Engineer: The target is the ribonuclease VapC from Hyphomicrobiales.

Target sequence: MFIDASAVIASLTGEPEAEIVGAKIDAARTAFAVSPVSLLETVANLARILREDHDTAHARVQEFLRVLDARTVSITPEIGMTAIAAHARYGKGRGHKARLNLGDCFAYACAKQLRVPLLCVGDDFIHTDVKVA

Starting minibinder: GVYRRFMRVVAEARRIKRETGLSPLEVEEVLKALNAGASELLMKMIRAAAHMLMIDEKLRRRRQ

Structure prediction before any mutation:
């Protein structure tokens, strides 16, 4: 299962969606993965939301991921090409309901390349061909 | 599962610290004692929760 930044943020900030995210994590039968792009997005947003510096926010994310035994996968050229294709098809401003931002395109690409479900919050990915967790 | 258990351990650690004023390391020792014989996963969660308390204290010191 690839964990999008939106799901980690919801969990660590206690948003209402954290309950649904938690249930999906607990039901998962696959290992957990994140990417350097999703980590940056998570840390930057947590630092803003929680009013803490990036190293403090990063430490919180690291503890959460460590308990889940989540791995950080590399952004390969192949993942980059998949993210480009995702942006062309589903990108914000491309006339698609999905309206994926740059980070979303990489989350999509990682989940597709790993052939695992994408764990996320919100409606952006439901309009794509990615398997949502 | 793992998510629900971890969030429960974190909440318990925060409650103990709030109610007792113990340091994060002292809270860790209390949780270990209350959970003697715990699985390796639960011990990992207790250490992670104590580290969350240390992070919380670092933030409070900067704001004060």
């Amino acid at each position: 299962m690839f964990i999008d930044a939106s799901a980690v943020i919801a969990s660590l900030t206690g948003e209402p969606e954290a309950e649904i995210v938690g249930a999906k994590i607990d039901a998962a039968r696959t290992a957990f993965a994140v990417s350097p792009v999703s980590l940056l997005e998570t840390v930057a947003n947590l630092a803003r939301i929680l009013r803490e510096d990036h190293d403090t926010a990063h430490a919180r994310v690291q503890e959460f991921l460590r308990v889940l035994d989540a791995r950080t996968v590399s952004i390969t050229p192949e993942i980059g090409m998949t993210a480009i294709a995702a942006h062309a098809r589903y990108g914000k401003g491309r006339g698609h309901k999905a309206r994926l931002n740059l980070g979303d395109c990489f989350a999509y690409a990682c989940a597709k390349q790993l052939r695992v479900p994408l764990l996320c919050v919100g409606d952006d990915f439901i309009h794509t061909d990615v398997k949502v967790a | 599962g793992v998510y629900r258990r971890f969030m429960r351990v974190v909440a318990e650690a925060r409650r103990i610290k709030r109610e007792t004023g113990l340091s994060p390391l002292e809270v860790e020792e209390v949780l270990k004692a209350l959970n003697a014989g715990a699985s390796e996963l639960l011990m990992k969660m207790i250490r992670a929760a104590a580290h969350m308390l240390m992070i919380d204290e670092k933030l409070r010191r900067r704001r004060q």

Analyst: Every structure and outcome here is a computed prediction, with no binding measurements behind it.

Engineer: What does the binder mutation methionine 54 to glutamate do?

Analyst: Met54, in helix 3, has no lasting contact with the target. Predicted binding is essentially unchanged. Glutamate finds no partner either, which probably explains why the added charge matters little. We keep the starting design as the working design.

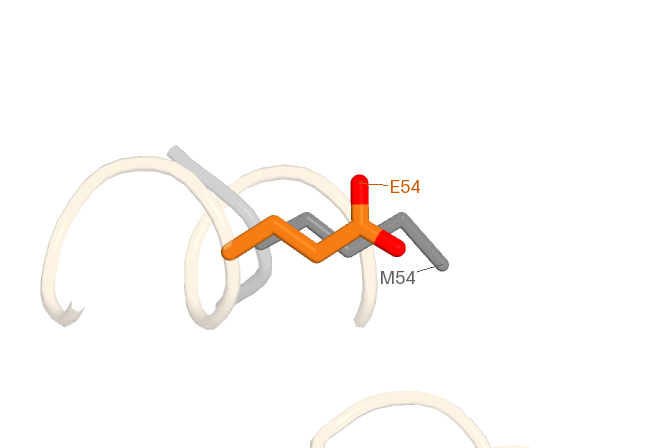
Methionine 54 to glutamate, with the old side chain gray and the new one orange; target residues, blue in these close-ups, are too distant to appear. Each close-up shows one of several predicted models, with close polar atoms joined by dashes; the discussion ignores those that don't recur across predictions.

Engineer: And valine 2 to asparagine, in helix 1?

Analyst: Val2 rests against the target's Leu68 and makes a backbone hydrogen bond to its Asp26. Predicted affinity is much higher, so this becomes the working design. Asn2 only grazes Asp26, but the binder repositions: its Tyr3 leaves the target's Ser11, its Arg47 meets Glu63, and its His51 hydrogen-bonds to Arg60. The gain may come from that new seating, since asparagine's own contacts don't explain it.

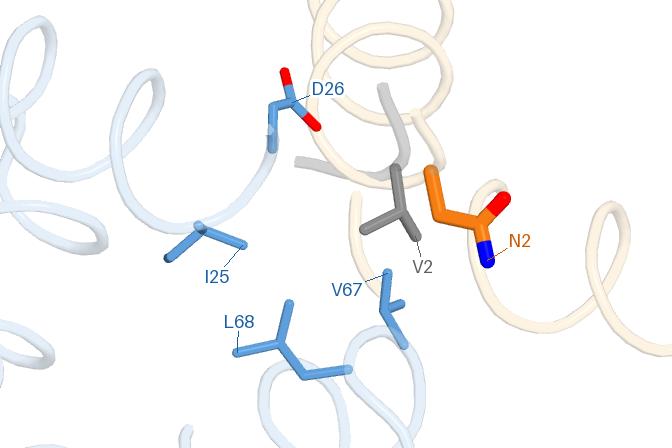
Valine 2 to asparagine, near the target's Ile25, Asp26, Val67 and Leu68.

Engineer: What about tyrosine 3 to tryptophan?

Analyst: Tyr3 lies against the target's Gly22, Ile25 and Phe64, with a backbone hydrogen bond to Asp26. The variant scores far below the working design. No reliable placement emerges, so the cause is uncertain, though the larger ring may fit this patch poorly. Tyrosine stays.

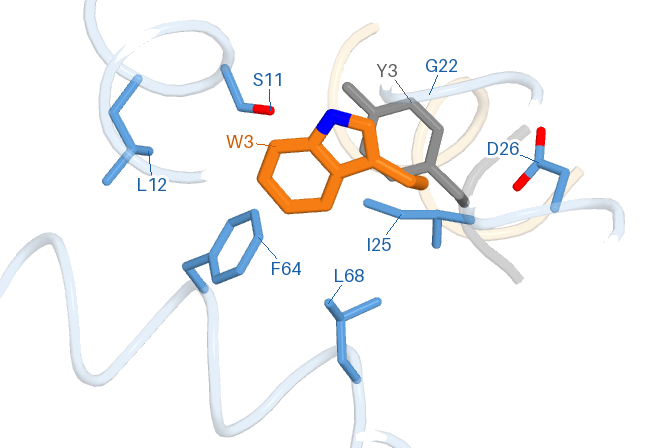
Tyrosine 3 to tryptophan, with the target's Gly22, Ile25, Asp26 and Phe64 among the residues shown.

Engineer: How does methionine 52 to tyrosine fare?

Analyst: Met52, in helix 3, touches the target's Leu12. Predicted binding is sharply reduced, and the binder has no dependable position. A rigid ring with a hydroxyl may be hard to accommodate where a flexible, nonpolar chain sat. We keep methionine.

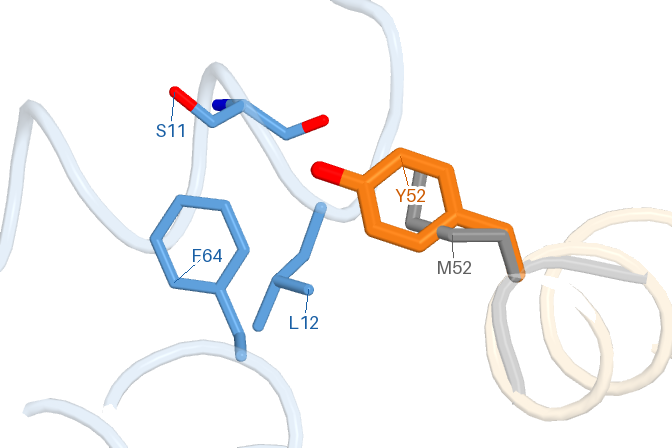
Methionine 52 to tyrosine, overlaid on the earlier design's pose beside the target's Ser11, Leu12 and Phe64.

Engineer: What happens with leucine 41 to valine?

Analyst: Leu41, also in helix 3, just brushes the target's Val67. Predicted affinity is much lower, with no trustworthy arrangement of the complex. So faint a contact doesn't explain that. Valine is shorter and less suited to helices, so it might unsettle the binder itself. Leucine remains.

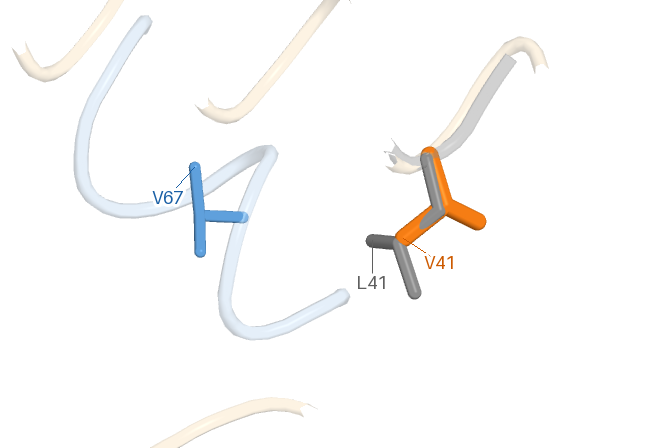
Leucine 41 to valine, overlaid on the earlier design's pose near the target's Val67.

Engineer: And methionine 52 to leucine?

Analyst: Met52 still leans on the target's Leu12. This variant falls far below the working design in the predictions and cannot be placed with confidence. Leucine is nonpolar and similar in size, so the position may be sensitive to exact shape. The mutation is dropped.

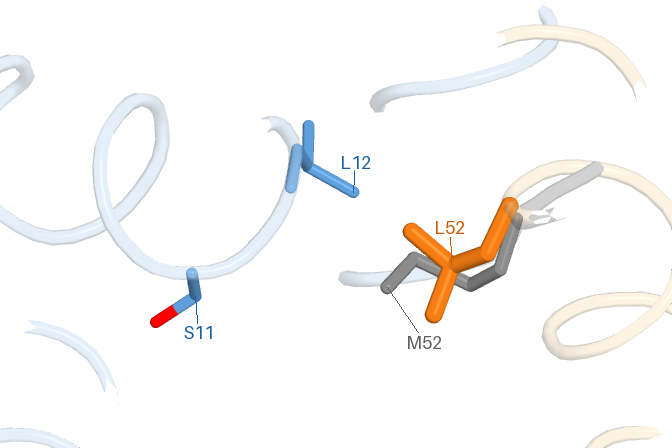
Methionine 52 to leucine, superimposed on the earlier design's pose by the target's Ser11 and Leu12.

Engineer: What does arginine 62 to leucine do, near the end of helix 3?

Analyst: Arg62 touches the target's Ile49 and hydrogen-bonds to its backbone, but also sits near the target's positively charged Arg51. Predicted binding is greatly improved, and the variant becomes the working design. Leu62 nestles against Leu50 and Arg51 in that loop and the helix before it. Removing charge repulsion while adding nonpolar contact probably outweighs the lost hydrogen bond.

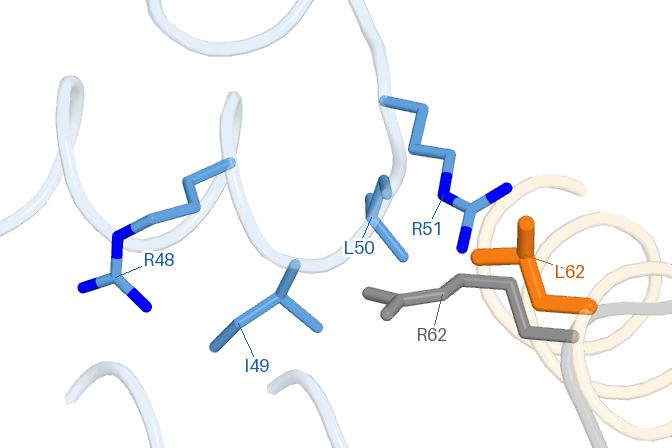
Arginine 62 to leucine, beside the target's Arg48, Ile49, Leu50 and Arg51.

Engineer: How about histidine 51 to tyrosine?

Analyst: The binder's His51 sits against the target's Ala59, Arg60 and Glu63, and hydrogen-bonds to Arg60. Predicted affinity is far lower. Tyrosine touches the same residues but lacks that bond. The binder gains contacts at the start of helix 1, while its Lys44, Met45 and Met52 lose the target's Arg66, Val67 and Leu12. The bigger ring may push helix 3 away, so histidine stays.

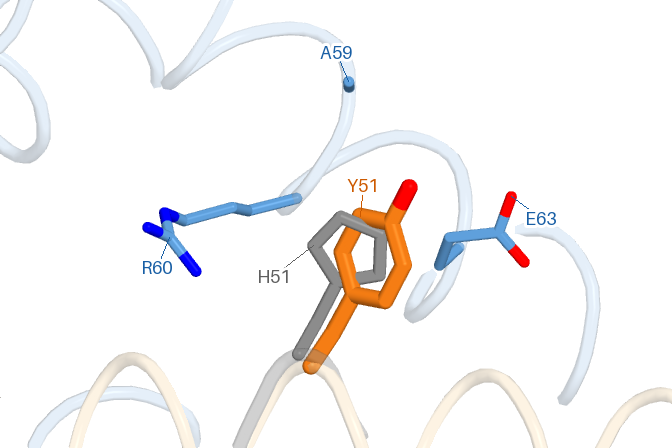
Histidine 51 to tyrosine, against the target's Ala59, Arg60 and Glu63.

Engineer: And isoleucine 55 to phenylalanine?

Analyst: Ile55 fits among the target's Leu12, Leu50 and Arg60. The variant scores well below the working design, a large drop that leaves its placement unresolved. Both side chains are nonpolar, so I suspect the ring is too bulky for this space. We keep isoleucine.

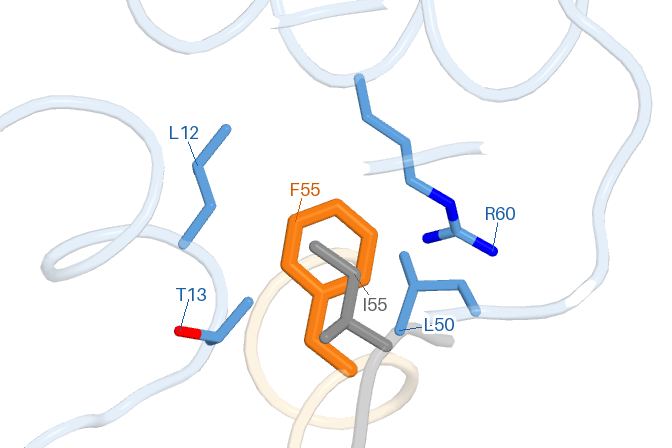
Isoleucine 55 to phenylalanine, among the target's Leu12, Thr13, Leu50 and Arg60.

Engineer: What about reversing a charge, lysine 44 to aspartate?

Analyst: Lys44 lies along the target's Arg66. Predicted binding is strongly reduced. Aspartate hardly reaches Arg66, and a new salt bridge between the binder's Arg4 and the target's Asp26 doesn't compensate. Lysine's long chain probably supplies contact that a short acid cannot, despite the opposite charge. Lysine is retained.

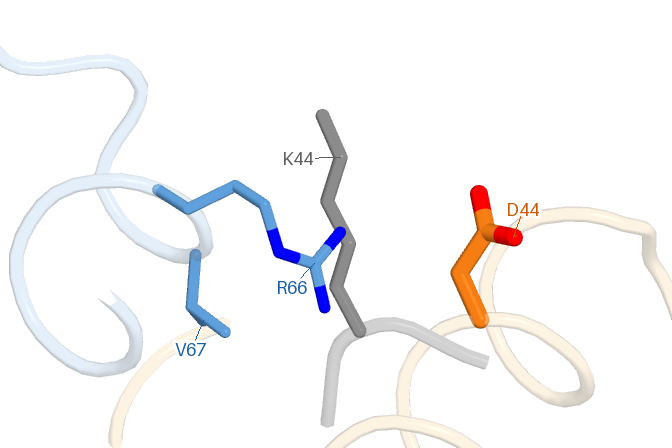
Lysine 44 to aspartate, near the target's Arg66 and Val67.

Engineer: What does tyrosine 3 to tryptophan do now that the binder carries Leu62?

Analyst: Tyr3 still covers the target's Gly22, Ile25 and Phe64 and bonds through its backbone to Asp26. Again, predicted affinity is much lower. This time tryptophan can be placed, and it spreads onto Asp26 and Leu68 too. However, the binder's Phe6, Lys44 and Met45 lose the target's Phe64, Arg66 and Val67. The larger ring seems to gain contact at its neighbors' expense, so tyrosine stays.

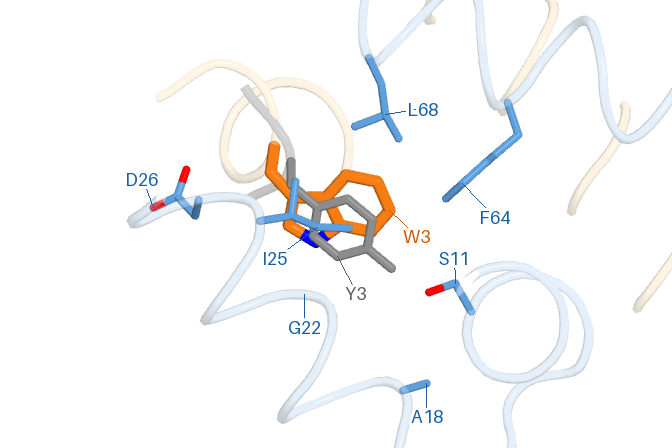
Tyrosine 3 to tryptophan, with target residues including Gly22, Ile25, Asp26, Phe64 and Leu68.

Engineer: And asparagine 2 to isoleucine?

Analyst: In the working design, Asn2 makes a backbone hydrogen bond to the target's Asp26. Predicted binding is improved, and we carry this mutation forward. Ile2 keeps the bond and adds contact with the target's Val67 and Leu68, a plausible source of the gain. Nonpolar character alone can't be the explanation, since valine scores below asparagine in the starting design. Reach and the binder's seating may matter too.

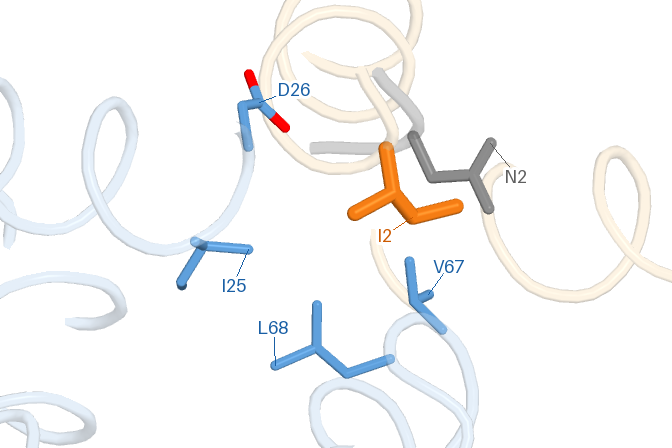
Asparagine 2 to isoleucine, beside the target's Ile25, Asp26, Val67 and Leu68.

Engineer: How does tyrosine 3 to arginine compare?

Analyst: Tyr3 has its ring on the target's Gly22, Ile25 and Phe64, and its backbone bonded to Asp26. This variant scores far below the working design. Arg3 holds no stable contact, and the binder moves: its Met7 takes over Gly22 and Ile25, while Ile2 and Arg4 lose their backbone bonds to Asp26. A charged chain likely suits this nonpolar patch poorly. We keep tyrosine.

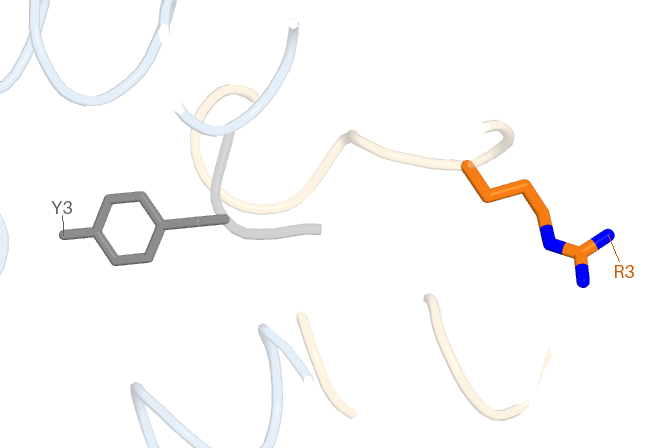
Tyrosine 3 to arginine, with the old binder overlaid on the new pose and no target residue near enough to draw.

Engineer: What about isoleucine 2 to threonine?

Analyst: Ile2 contacts the target's Val67 and Leu68 and has the backbone bond to Asp26. Predicted affinity drops much lower. Threonine only skims Asp26 and Val67, losing the bond and the Leu68 contact. Being shorter and more polar, it probably cannot hold this end of the helix as isoleucine does, so isoleucine remains.

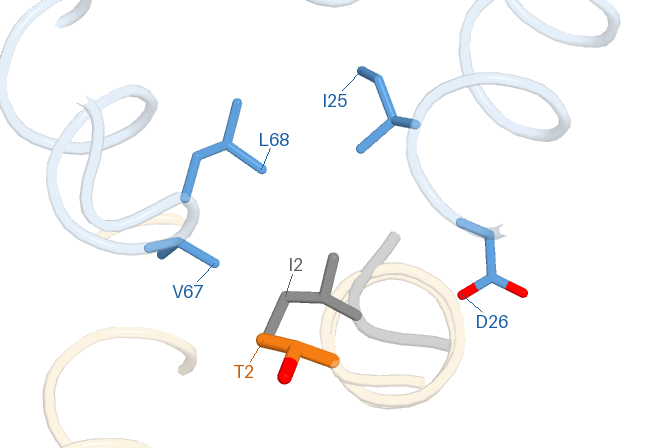
Isoleucine 2 to threonine, near the target's Ile25, Asp26, Val67 and Leu68.

Engineer: And leucine 62 to aspartate?

Analyst: Leu62 rests on the target's Leu50 and Arg51. Predicted binding is greatly reduced. Aspartate forms no persistent contact, even with Arg51. The binder settles differently, its His51 trading a hydrogen bond with the target's Arg60 for one with Glu63. Leucine outscores both charged residues here, which suggests that nonpolar contact matters more than charge pairing. It stays.

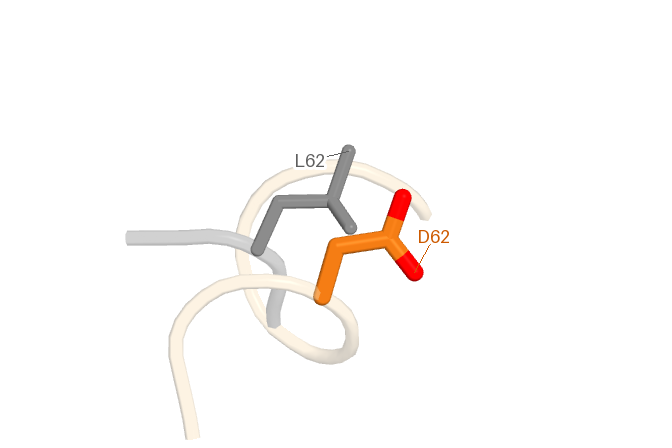
Leucine 62 to aspartate, with the old binder superimposed on the new pose and no target residue in drawing range.

Engineer: What happens with methionine 52 to isoleucine?

Analyst: Met52 is again in contact with the target's Leu12. Predicted binding is about the same, so we keep methionine. Isoleucine preserves that contact, though the binder's Lys58 loses the target's Leu50. The contacts don't explain why isoleucine is tolerated when leucine is not. Shape may matter, but the working design has also changed at positions 2 and 62 between those variants.

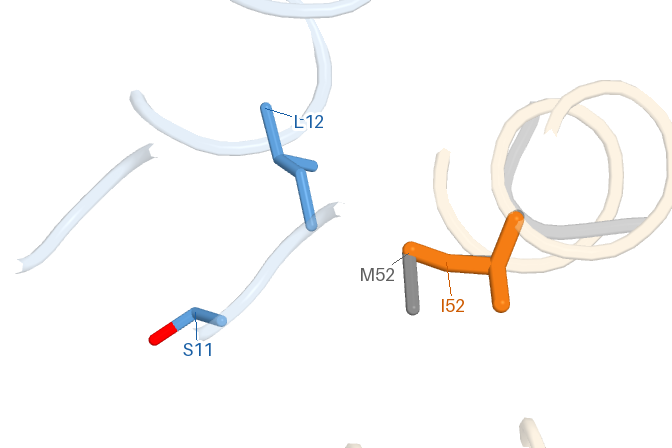
Methionine 52 to isoleucine, beside the target's Ser11 and Leu12.

Engineer: How about methionine 43 to glutamine?

Analyst: Met43, in helix 3, doesn't consistently touch the target. The variant scores level with the working design. Glutamine also stays clear of the interface, which likely makes the added polarity harmless. The mutation isn't carried forward.

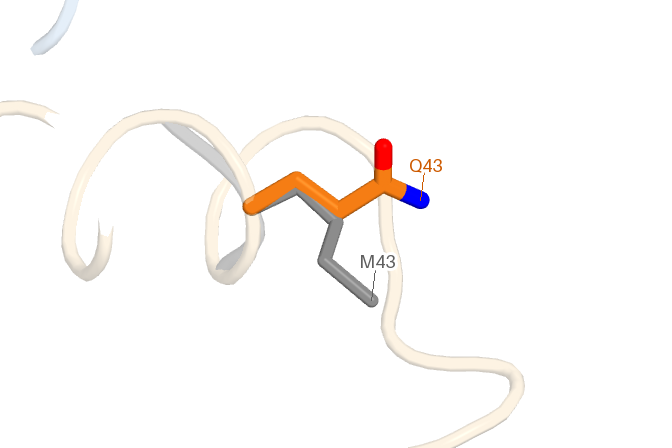
Methionine 43 to glutamine, with no target residue close enough to show.

Engineer: And arginine 47 to lysine?

Analyst: Arg47 lies against the target's Glu63. Predicted affinity is essentially unchanged. Lysine makes the same contact, so either long, positive side chain seems to serve beside this acid. We keep arginine.

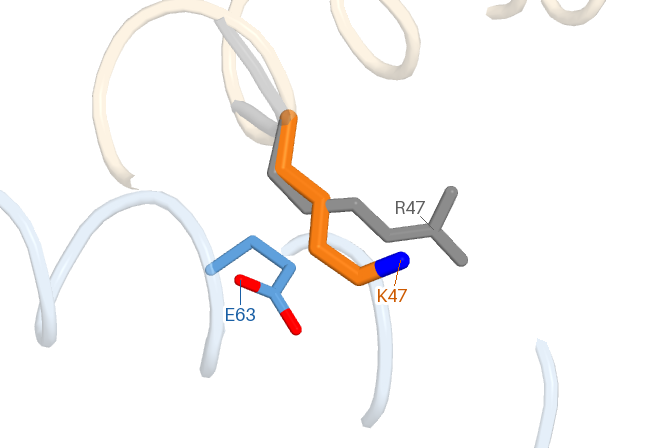
Arginine 47 to lysine, next to the target's Glu63.

Engineer: Which design is best overall?

Analyst: The working design with valine 2 to isoleucine, reached through asparagine, and arginine 62 to leucine. Its predicted affinity is much higher than the start's, and its interface is modelled with confidence.

Final sequence: GIYRRFMRVVAEARRIKRETGLSPLEVEEVLKALNAGASELLMKMIRAAAHMLMIDEKLRRLRQ

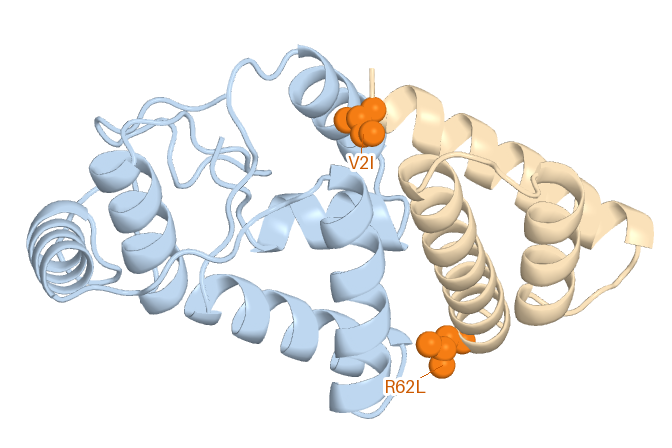
The whole final complex, with the target pale blue, the binder pale orange and the side chains that differ from the start as orange spheres.

Engineer: So what does this target want from a binder?

Analyst: In helix 1, the predictions favor isoleucine at position 2 against the target's Val67 and Leu68, and tyrosine at 3 over its Gly22, Ile25 and Phe64. The binder's backbone from 2 to 4 bonds to the target's Asp26, and its Phe6 covers Phe64 and Val67.

In helix 3, they favor lysine at 44 along the target's Arg66, arginine or lysine at 47 by Glu63, and histidine at 51 bonding to Arg60. Nonpolar residues follow: methionine or isoleucine at 52 on the target's Leu12, isoleucine at 55 between Leu12 and Leu50, and leucine at 62 against Leu50 and Arg51. Leucine is worth keeping at 41 despite its slight contact. Positions 43 and 54 tolerate the polar replacements tried, although Met54 does touch the target's Arg60 in the final design.

The predictions argue against larger rings at binder positions 3, 51, 52 and 55, and against leucine at 52, threonine at 2, arginine at 3 and either charge at 62. They also disfavor placing aspartate at 44 or 62 simply because a target arginine is nearby.